An exposed methionine sits on a helix of the target, a bacterial carboxymuconolactone decarboxylase-like domain-containing protein, beside a cluster of aromatic side chains. A 65-residue minibinder is modelled against this surface. Every structure and outcome here comes from computation, and no binding has been measured.

Target: MRLSEPRINPLEEEDWNGDVKEMMKPFINQGRVFNIFKTLAHHPDLARRWMVFANHILGKSTLSDRDRELLILRIGYLCQSGYEWGQHVQIAKRCNMSDDEIRSTKTGPQTIGLSTKDKVLMQAVDELHEDSFISNETWLNLSDYFNTKQLMDIVFTVGQYNLVSMALNSFGVQLDKGLPGWDV

Starting binder: SNDNYIKYNFFFFYFYHLPIDEITQKTVDKLKQVIKDAEEDGVDPEDIEMLKKLLKNLEKIVAKR

Predicted complex (target, then binder):
Amino acid sequence: MRLSEPRINPLEEEDWNGDVKEMMKPFINQGRVFNIFKTLAHHPDLARRWMVFANHILGKSTLSDRDRELLILRIGYLCQSGYEWGQHVQIAKRCNMSDDEIRSTKTGPQTIGLSTKDKVLMQAVDELHEDSFISNETWLNLSDYFNTKQLMDIVFTVGQYNLVSMALNSFGVQLDKGLPGWDV
Amino acid sequence: SNDNYIKYNFFFFYFYHLPIDEITQKTVDKLKQVIKDAEEDGVDPEDIEMLKKLLKNLEKIVAKR
Repeated sequence: MRLSEPRINPLEEEDWNGDVKEMMKPFINQGRVFNIFKTLAHHPDLARRWMVFANHILGKSTLSDRDRELLILRIGYLCQSGYEWGQHVQIAKRCNMSDDEIRSTKTGPQTIGLSTKDKVLMQAVDELHEDSFISNETWLNLSDYFNTKQLMDIVFTVGQYNLVSMALNSFGVQLDKGLPGWDV
Repeated sequence: SNDNYIKYNFFFFYFYHLPIDEITQKTVDKLKQVIKDAEEDGVDPEDIEMLKKLLKNLEKIVAKR
């Protein structure tokens, strides 16, 4: 966490109005509400729209689950979001990423032993983060592996999780219980 | 409806973000019921397929234990 405590205080269930309670019903019925949503409870219209787009990136992507998580881990590291990185380590493990592959997202595209595909994916993340633009060389190299829809999903995945990292860091969203932060 | 669209997206988000060691057979059974409810509520086939893909992934996790 970039902040040791919330800057925007999470709202607990006793603080929710009727609209927020209705929105949170699926989480309540399952017995868990993630901290990011307790923070977003201040702005439920935003939470609804953001969550639908976030789910599109996760559940309707043309990328493999593994390639998507590689992108998310790398951008989360570059943005220094321990919440995003730690949450997505859990998802990456169920996508059959090894601990070494997960650790490589901290070291980046120059990690020794990376496949050419992984190098080019992480290089694209680094270029998007630094310059908001994928260079011609990196774009051509990506195009050897990915079609047009997949190339668009790469950019939007990186952009979405850059946005998510900015929010998590700036609002001071704290780790949910049981998540490991920066540990692998 | 719009209420159903938001509702089932919140269910997807919940199940998708569970820590791997919290995923159990009970988790799988709950998601099966959510999918059945979504089908009865007339949820768009693309959203049903999204939920079913997640279910298959969670089933694999539980089966490895």

The binder's first helix lays an aromatic run, F10 to H17, across the target's M51, F27, F34 and neighbours. The following loop reaches the target's R32, and the third helix passes its K60 and R94. Swaps are always in the binder, and each variant is compared with the parent, the best design up to that point.

F11G/Y14F changes two first-helix rings. F11 rests on the target's P26 and Q30, while Y14 lies against F27, Q30, R32 and F34 and hydrogen-bonds to the Q30 backbone. The pair is predicted to be harmful. F14 keeps the same neighbours without the hydrogen bond, and G11 only grazes P26. Either loss could matter, as could glycine's tendency to loosen a helix.

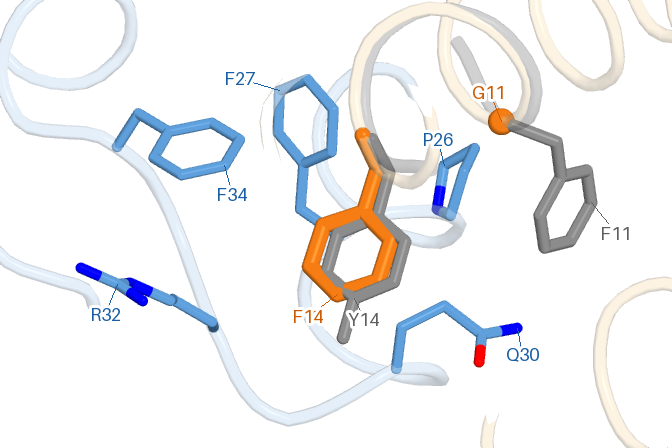
Y14F and F11G near the target's P26, F27, Q30, R32 and F34, with old side chains gray, new ones orange and target residues blue. The close-ups each come from a single predicted structure, whose polar contacts are dashed; the text goes by what most predictions agree on, which may be fewer bonds.

In K7E/F13L/D47E/L54F, the best-connected old residue is F13, set among the target's F27, F34, F37, W50, M51 and N55. D47 pairs with the target's K60, and K7 and L54 just brush P26 and R94. This variant is predicted to be very harmful. L13 reaches only F37, M51 and N55, while E47 keeps the salt bridge and E7 and F54 lean closer to their partners. Lost aromatic contact may contribute, but the four swaps cannot be separated.

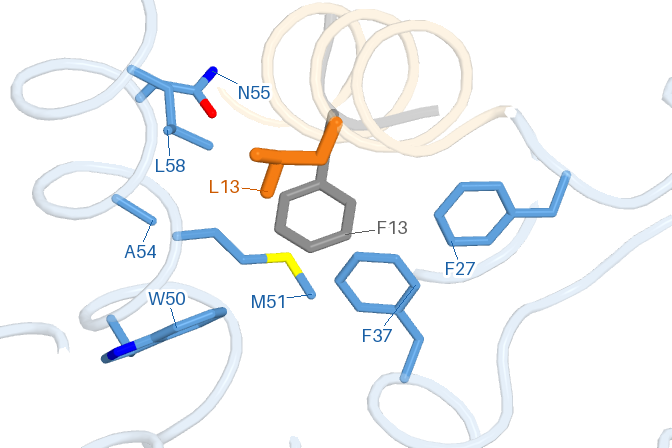
F13L among the target's F27, F37, W50, M51 and N55.

I6P/Y14M/E22W/M50E replaces Y14 again, along with I6 by the target's R48, binder E22 in its salt bridge with R32, and M50 over G59 and K60. The prediction is that it is harmful. The binder shifts, M14 turns toward the target's M24, F27 and F37, and W22 settles against R32 and F34. P6 and E50 keep their neighbours. Losing the ring at 14 and putting proline in a helix are both plausible causes.

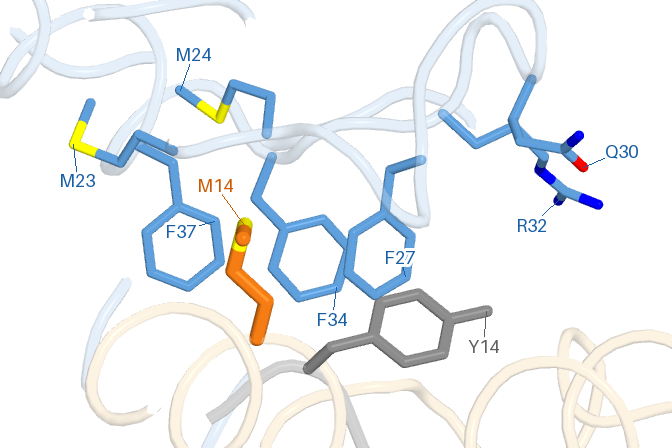
Y14M with the target's M24, F27, Q30, R32, F34 and F37.

Y5N/F10L/F13T/D47E alters Y5, which touches the target's V52, and F10, which spans M23, P26, F27, F37 and M51, as well as the well-buried F13 and the K60 partner D47. Together they are predicted to be harmless, with no gain. N5 leaves the interface, L10 retains P26 and M51, and E47 still pairs with K60. T13 touches F27 and F37 and hydrogen-bonds to N55, which may offset its smaller size. A ring at 13 thus appears dispensable in this combination.

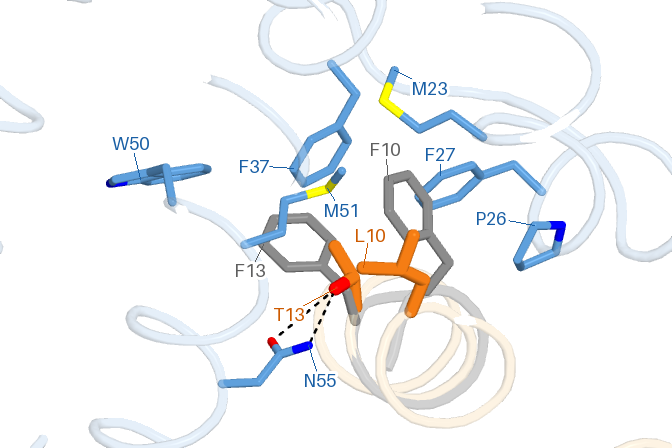
F13T and F10L near the target's P26, F27, F37, M51 and N55.

N9S/F11L/F13I/E22K includes N9, which touches the target's M51 and V52 and hydrogen-bonds to N55. It also removes F11 from P26 and Q30, F13 from the aromatic cluster and binder E22 from R32. The set is predicted to be harmful. S9 keeps only N55, I13 meets F37, M51 and A54, L11 holds the old contacts, and K22 finds no stable partner. Thinner coverage around M51, or a positive charge near R32, could be responsible.

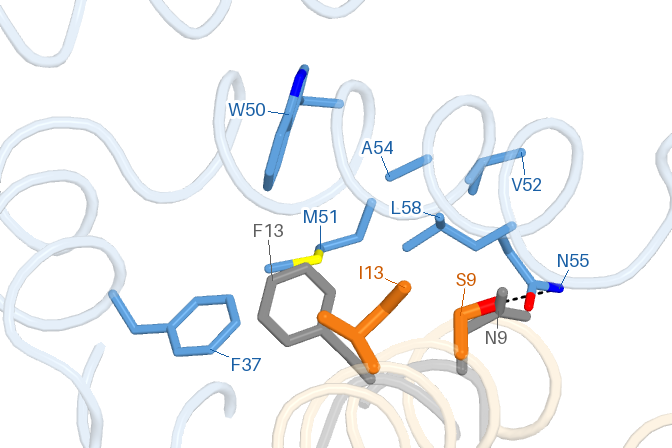
F13I and N9S beside the target's F37, M51, V52, A54 and N55.

N9L/F11Y/Y14W/Y16F revisits N9 by the target's N55, F11 on P26 and Q30, and Y14 by R32 and F34. Y16 sits against the target's L58 and I91, with hydrogen bonds to R68 and, through its backbone, R94. This combination is predicted to be helpful, and it becomes the parent. L9 covers V52 and N55, Y11 adds a hydrogen bond to N29, and W14 keeps the old neighbours while bonding to the R32 backbone. F16 now lies against R68 and retains the R94 bond. Added nonpolar surface and well-placed donors probably suit this mixed patch, though no swap can take the credit alone.

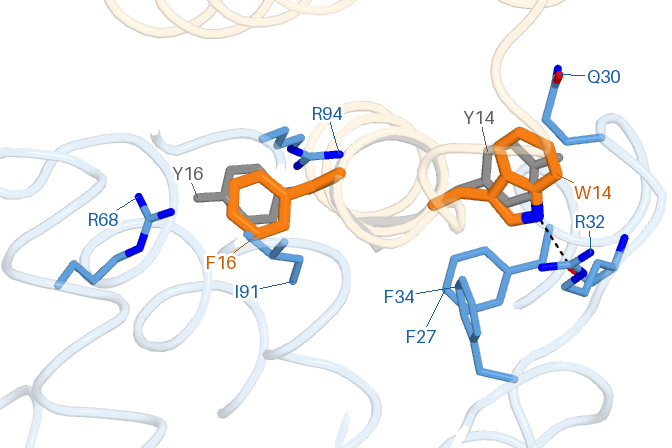
Y16F and Y14W with the target's F27, Q30, R32, F34, R68, I91 and R94.

L9N/Y11R/F16Y/V34I reverts L9, on the target's V52 and N55, and F16, on L58, R68 and I91. It also replaces Y11, the partner of P26, N29 and Q30, and V34, which skims Q30. The result is predicted to be strongly harmful. N9 and Y16 recover their hydrogen bonds, but R11 hardly reaches the surface, and I34 stays marginal. Those bonds evidently do not make up for what is lost, possibly the nonpolar contact at 9 and 11.

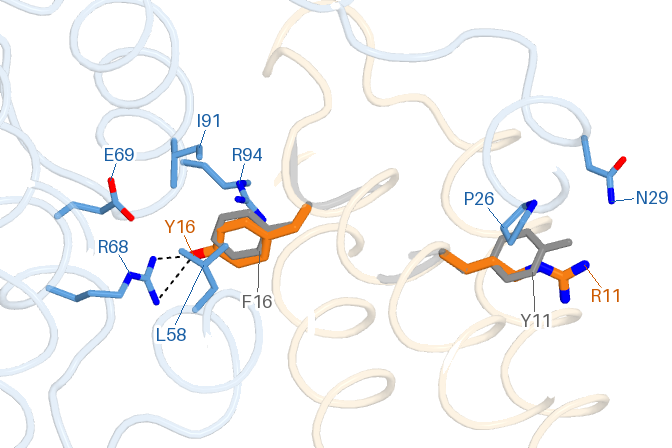
F16Y and Y11R near the target's P26, N29, L58, R68, I91 and R94.

L9F/E22Q changes the leucine over the target's V52 and N55 and the glutamate paired with R32. It is predicted to be harmless, and the parent stays. F9 extends to M51, while Q22 only brushes R32. Position 9 seems to have room for a ring, and the salt bridge is either minor or compensated.

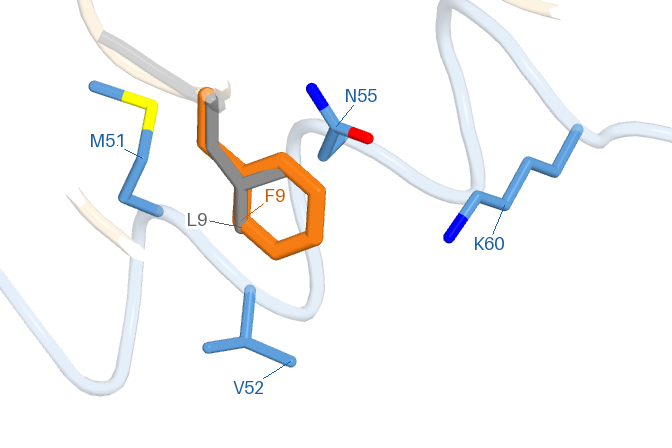
L9F beside the target's M51, V52 and N55.

F10L/H17R takes F10 from the patch between the target's M23 and M51, and H17 from F34, Q87 and I91. The two swaps are predicted to be harmless but no improvement. L10 trades F37 for M24. R17 gives up I91, keeps the backbone hydrogen bond to Q87 and adds bonds to Y83 and Q87. Leucine probably supplies enough nonpolar surface, and the polar rim seems to accommodate arginine.

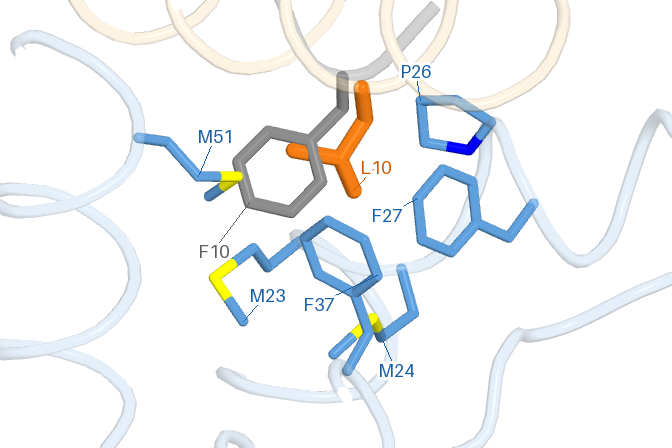
F10L among the target's M23, M24, P26, F27, F37 and M51.

On the third helix, E46Y/D47Q removes two acids, one lying against the target's K60 and the other salt-bridged to it. The change is predicted to be harmless, leaving the parent in place. Y46 still touches K60, and Q47 has no lasting target contact. An exposed ion pair competes with water, which may be why it counts for little.

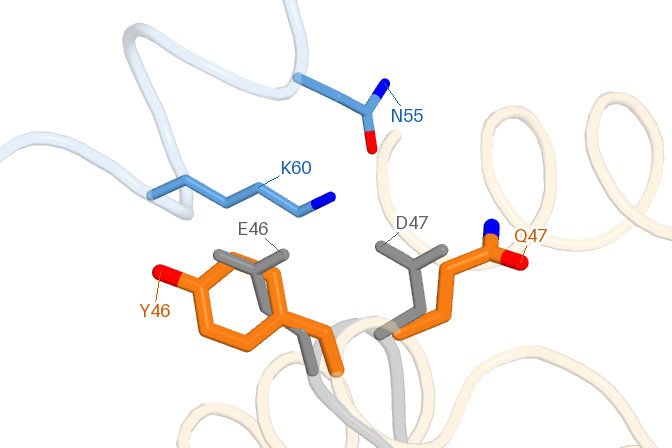
E46Y and D47Q near the target's N55 and K60.

F12V/E22I replaces the ring covering the target's L58 and G59, together with the binder's partner for R32. This pair is predicted to be harmful. V12 merely grazes N55 and I22 grazes R32, and new contacts with the target's R94 do not compensate. Since E22Q was tolerated, the likelier cause is valine, which is too short to cover L58 and G59 and is a poor helix former.

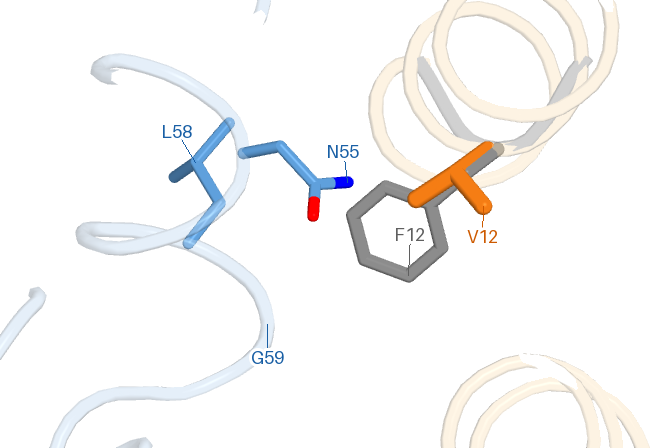
F12V by the target's N55, L58 and G59.

K7R/E22V alters K7, which in this parent touches the target's P26, and again removes the acid facing R32. The outcome is predicted to be harmless, without an advantage. R7 forms a salt bridge with the target's own E22, while binder V22 loses contact. Tolerance of valine here adds to the suspicion that position 12 caused the previous setback.

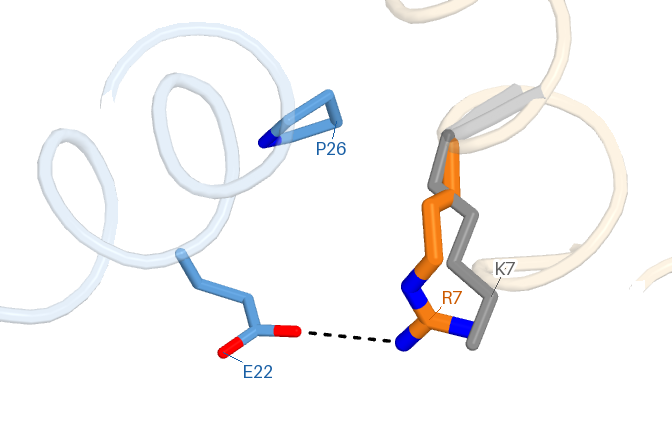
K7R with the target's E22 and P26.

Y11L/F12W changes Y11, on the target's P26 and Q30 and bonded to N29, and F12, on L58 and G59. It too is predicted to be harmless, and is not carried forward. L11 keeps P26 and Q30 without the hydrogen bond, and W12 spreads onto N55. Covering these surfaces seems to matter more than the exact side chain.

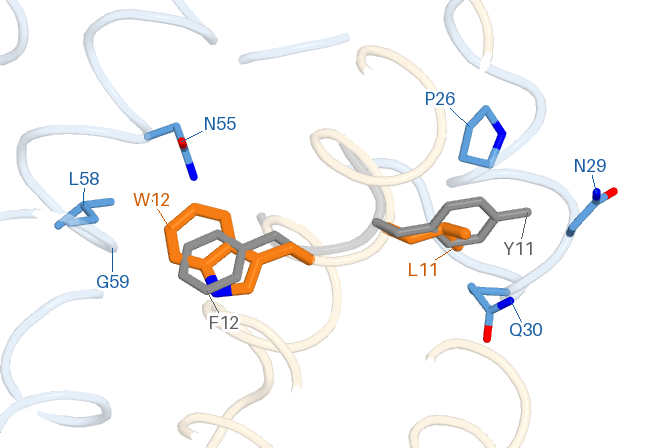
F12W and Y11L near the target's P26, N29, Q30, N55, L58 and G59.

K53R/I61V returns to the third helix, where K53 pairs with the target's D65 and I61 touches R94. The pair is predicted to be helpful and is kept as the new parent. R53 hydrogen-bonds to the target's G59 backbone instead, and V61 stays on R94. The binder's N57 now hydrogen-bonds to R94, and the binder's L58 touches it too. The helix may be seating more closely, though neither swap is tested alone.

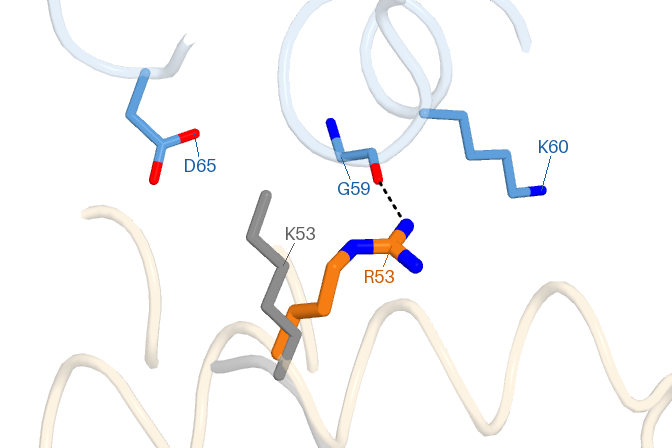
K53R with the target's G59, K60 and D65.

I20F/E46P changes loop residue I20, which lies on the target's K93 and R94 with a backbone hydrogen bond to Q90, and E46, beside K60. The variant is predicted to be harmless, so the parent stands. F20 reproduces the isoleucine's contacts, and P46 scarcely meets K60. A backbone bond can survive a change of side chain, which may explain the tolerance at 20.

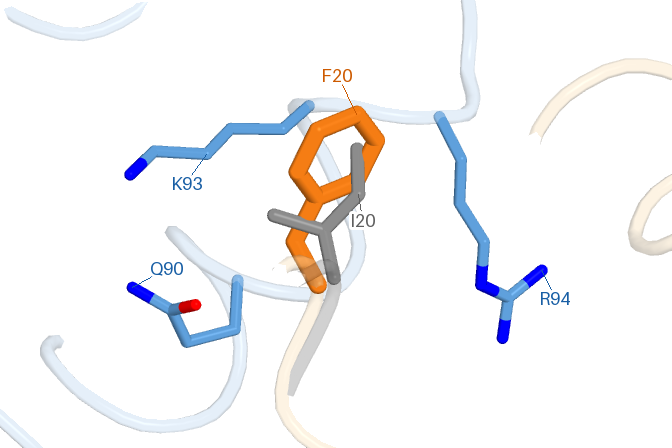
I20F beside the target's Q90, K93 and R94.

F10M/I20L swaps the ring in the target's M23, F27 and M51 patch and the isoleucine on K93 and R94. Both together are predicted to be harmless, again without gain. M10 keeps all of the ring's neighbours and adds M24, while L20 holds Q90 and K93 but loses R94. Flexible methionine apparently fills this nonpolar patch about as well as phenylalanine.

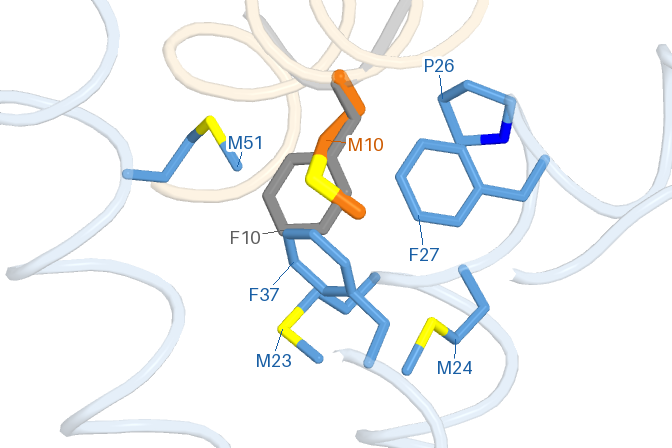
F10M among the target's M23, M24, P26, F27, F37 and M51.

The best design overall carries N9L/F11Y/Y14W/Y16F/K53R/I61V. It is predicted to improve on the start, and its interface is modelled with confidence.

Final binder: SNDNYIKYLFYFFWFFHLPIDEITQKTVDKLKQVIKDAEEDGVDPEDIEMLKRLLKNLEKVVAKR

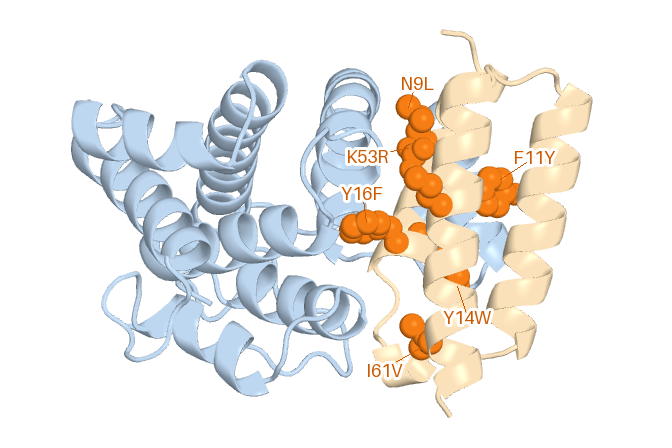
The whole final complex, with the target pale blue, the binder pale orange and side chains that differ from the start as orange spheres.

The predictions favor a binder whose positions 9 to 17 carry the interface with large, mostly nonpolar side chains. They favor leucine or phenylalanine at 9 over the target's V52, and phenylalanine, leucine or methionine at 10 by M51. Position 11 takes tyrosine or leucine on P26, and 12 an aromatic ring over L58 and G59. The best design has phenylalanine at 13 in the aromatic cluster, tryptophan at 14 bonded to the R32 backbone, and phenylalanine at 16 against I91, with histidine or arginine acceptable at 17 by Q87. On the third helix, arginine at 53 with valine at 61 is favored, reaching the target's G59 and R94. The salt bridges from binder positions 22 and 47 look optional.

The predictions discourage glycine or arginine at 11, valine at 12, leucine or isoleucine at 13, phenylalanine or methionine at 14, and proline in the first helix. Each appeared only alongside other swaps, and threonine at 13 was tolerated, so these are cautions rather than proven causes.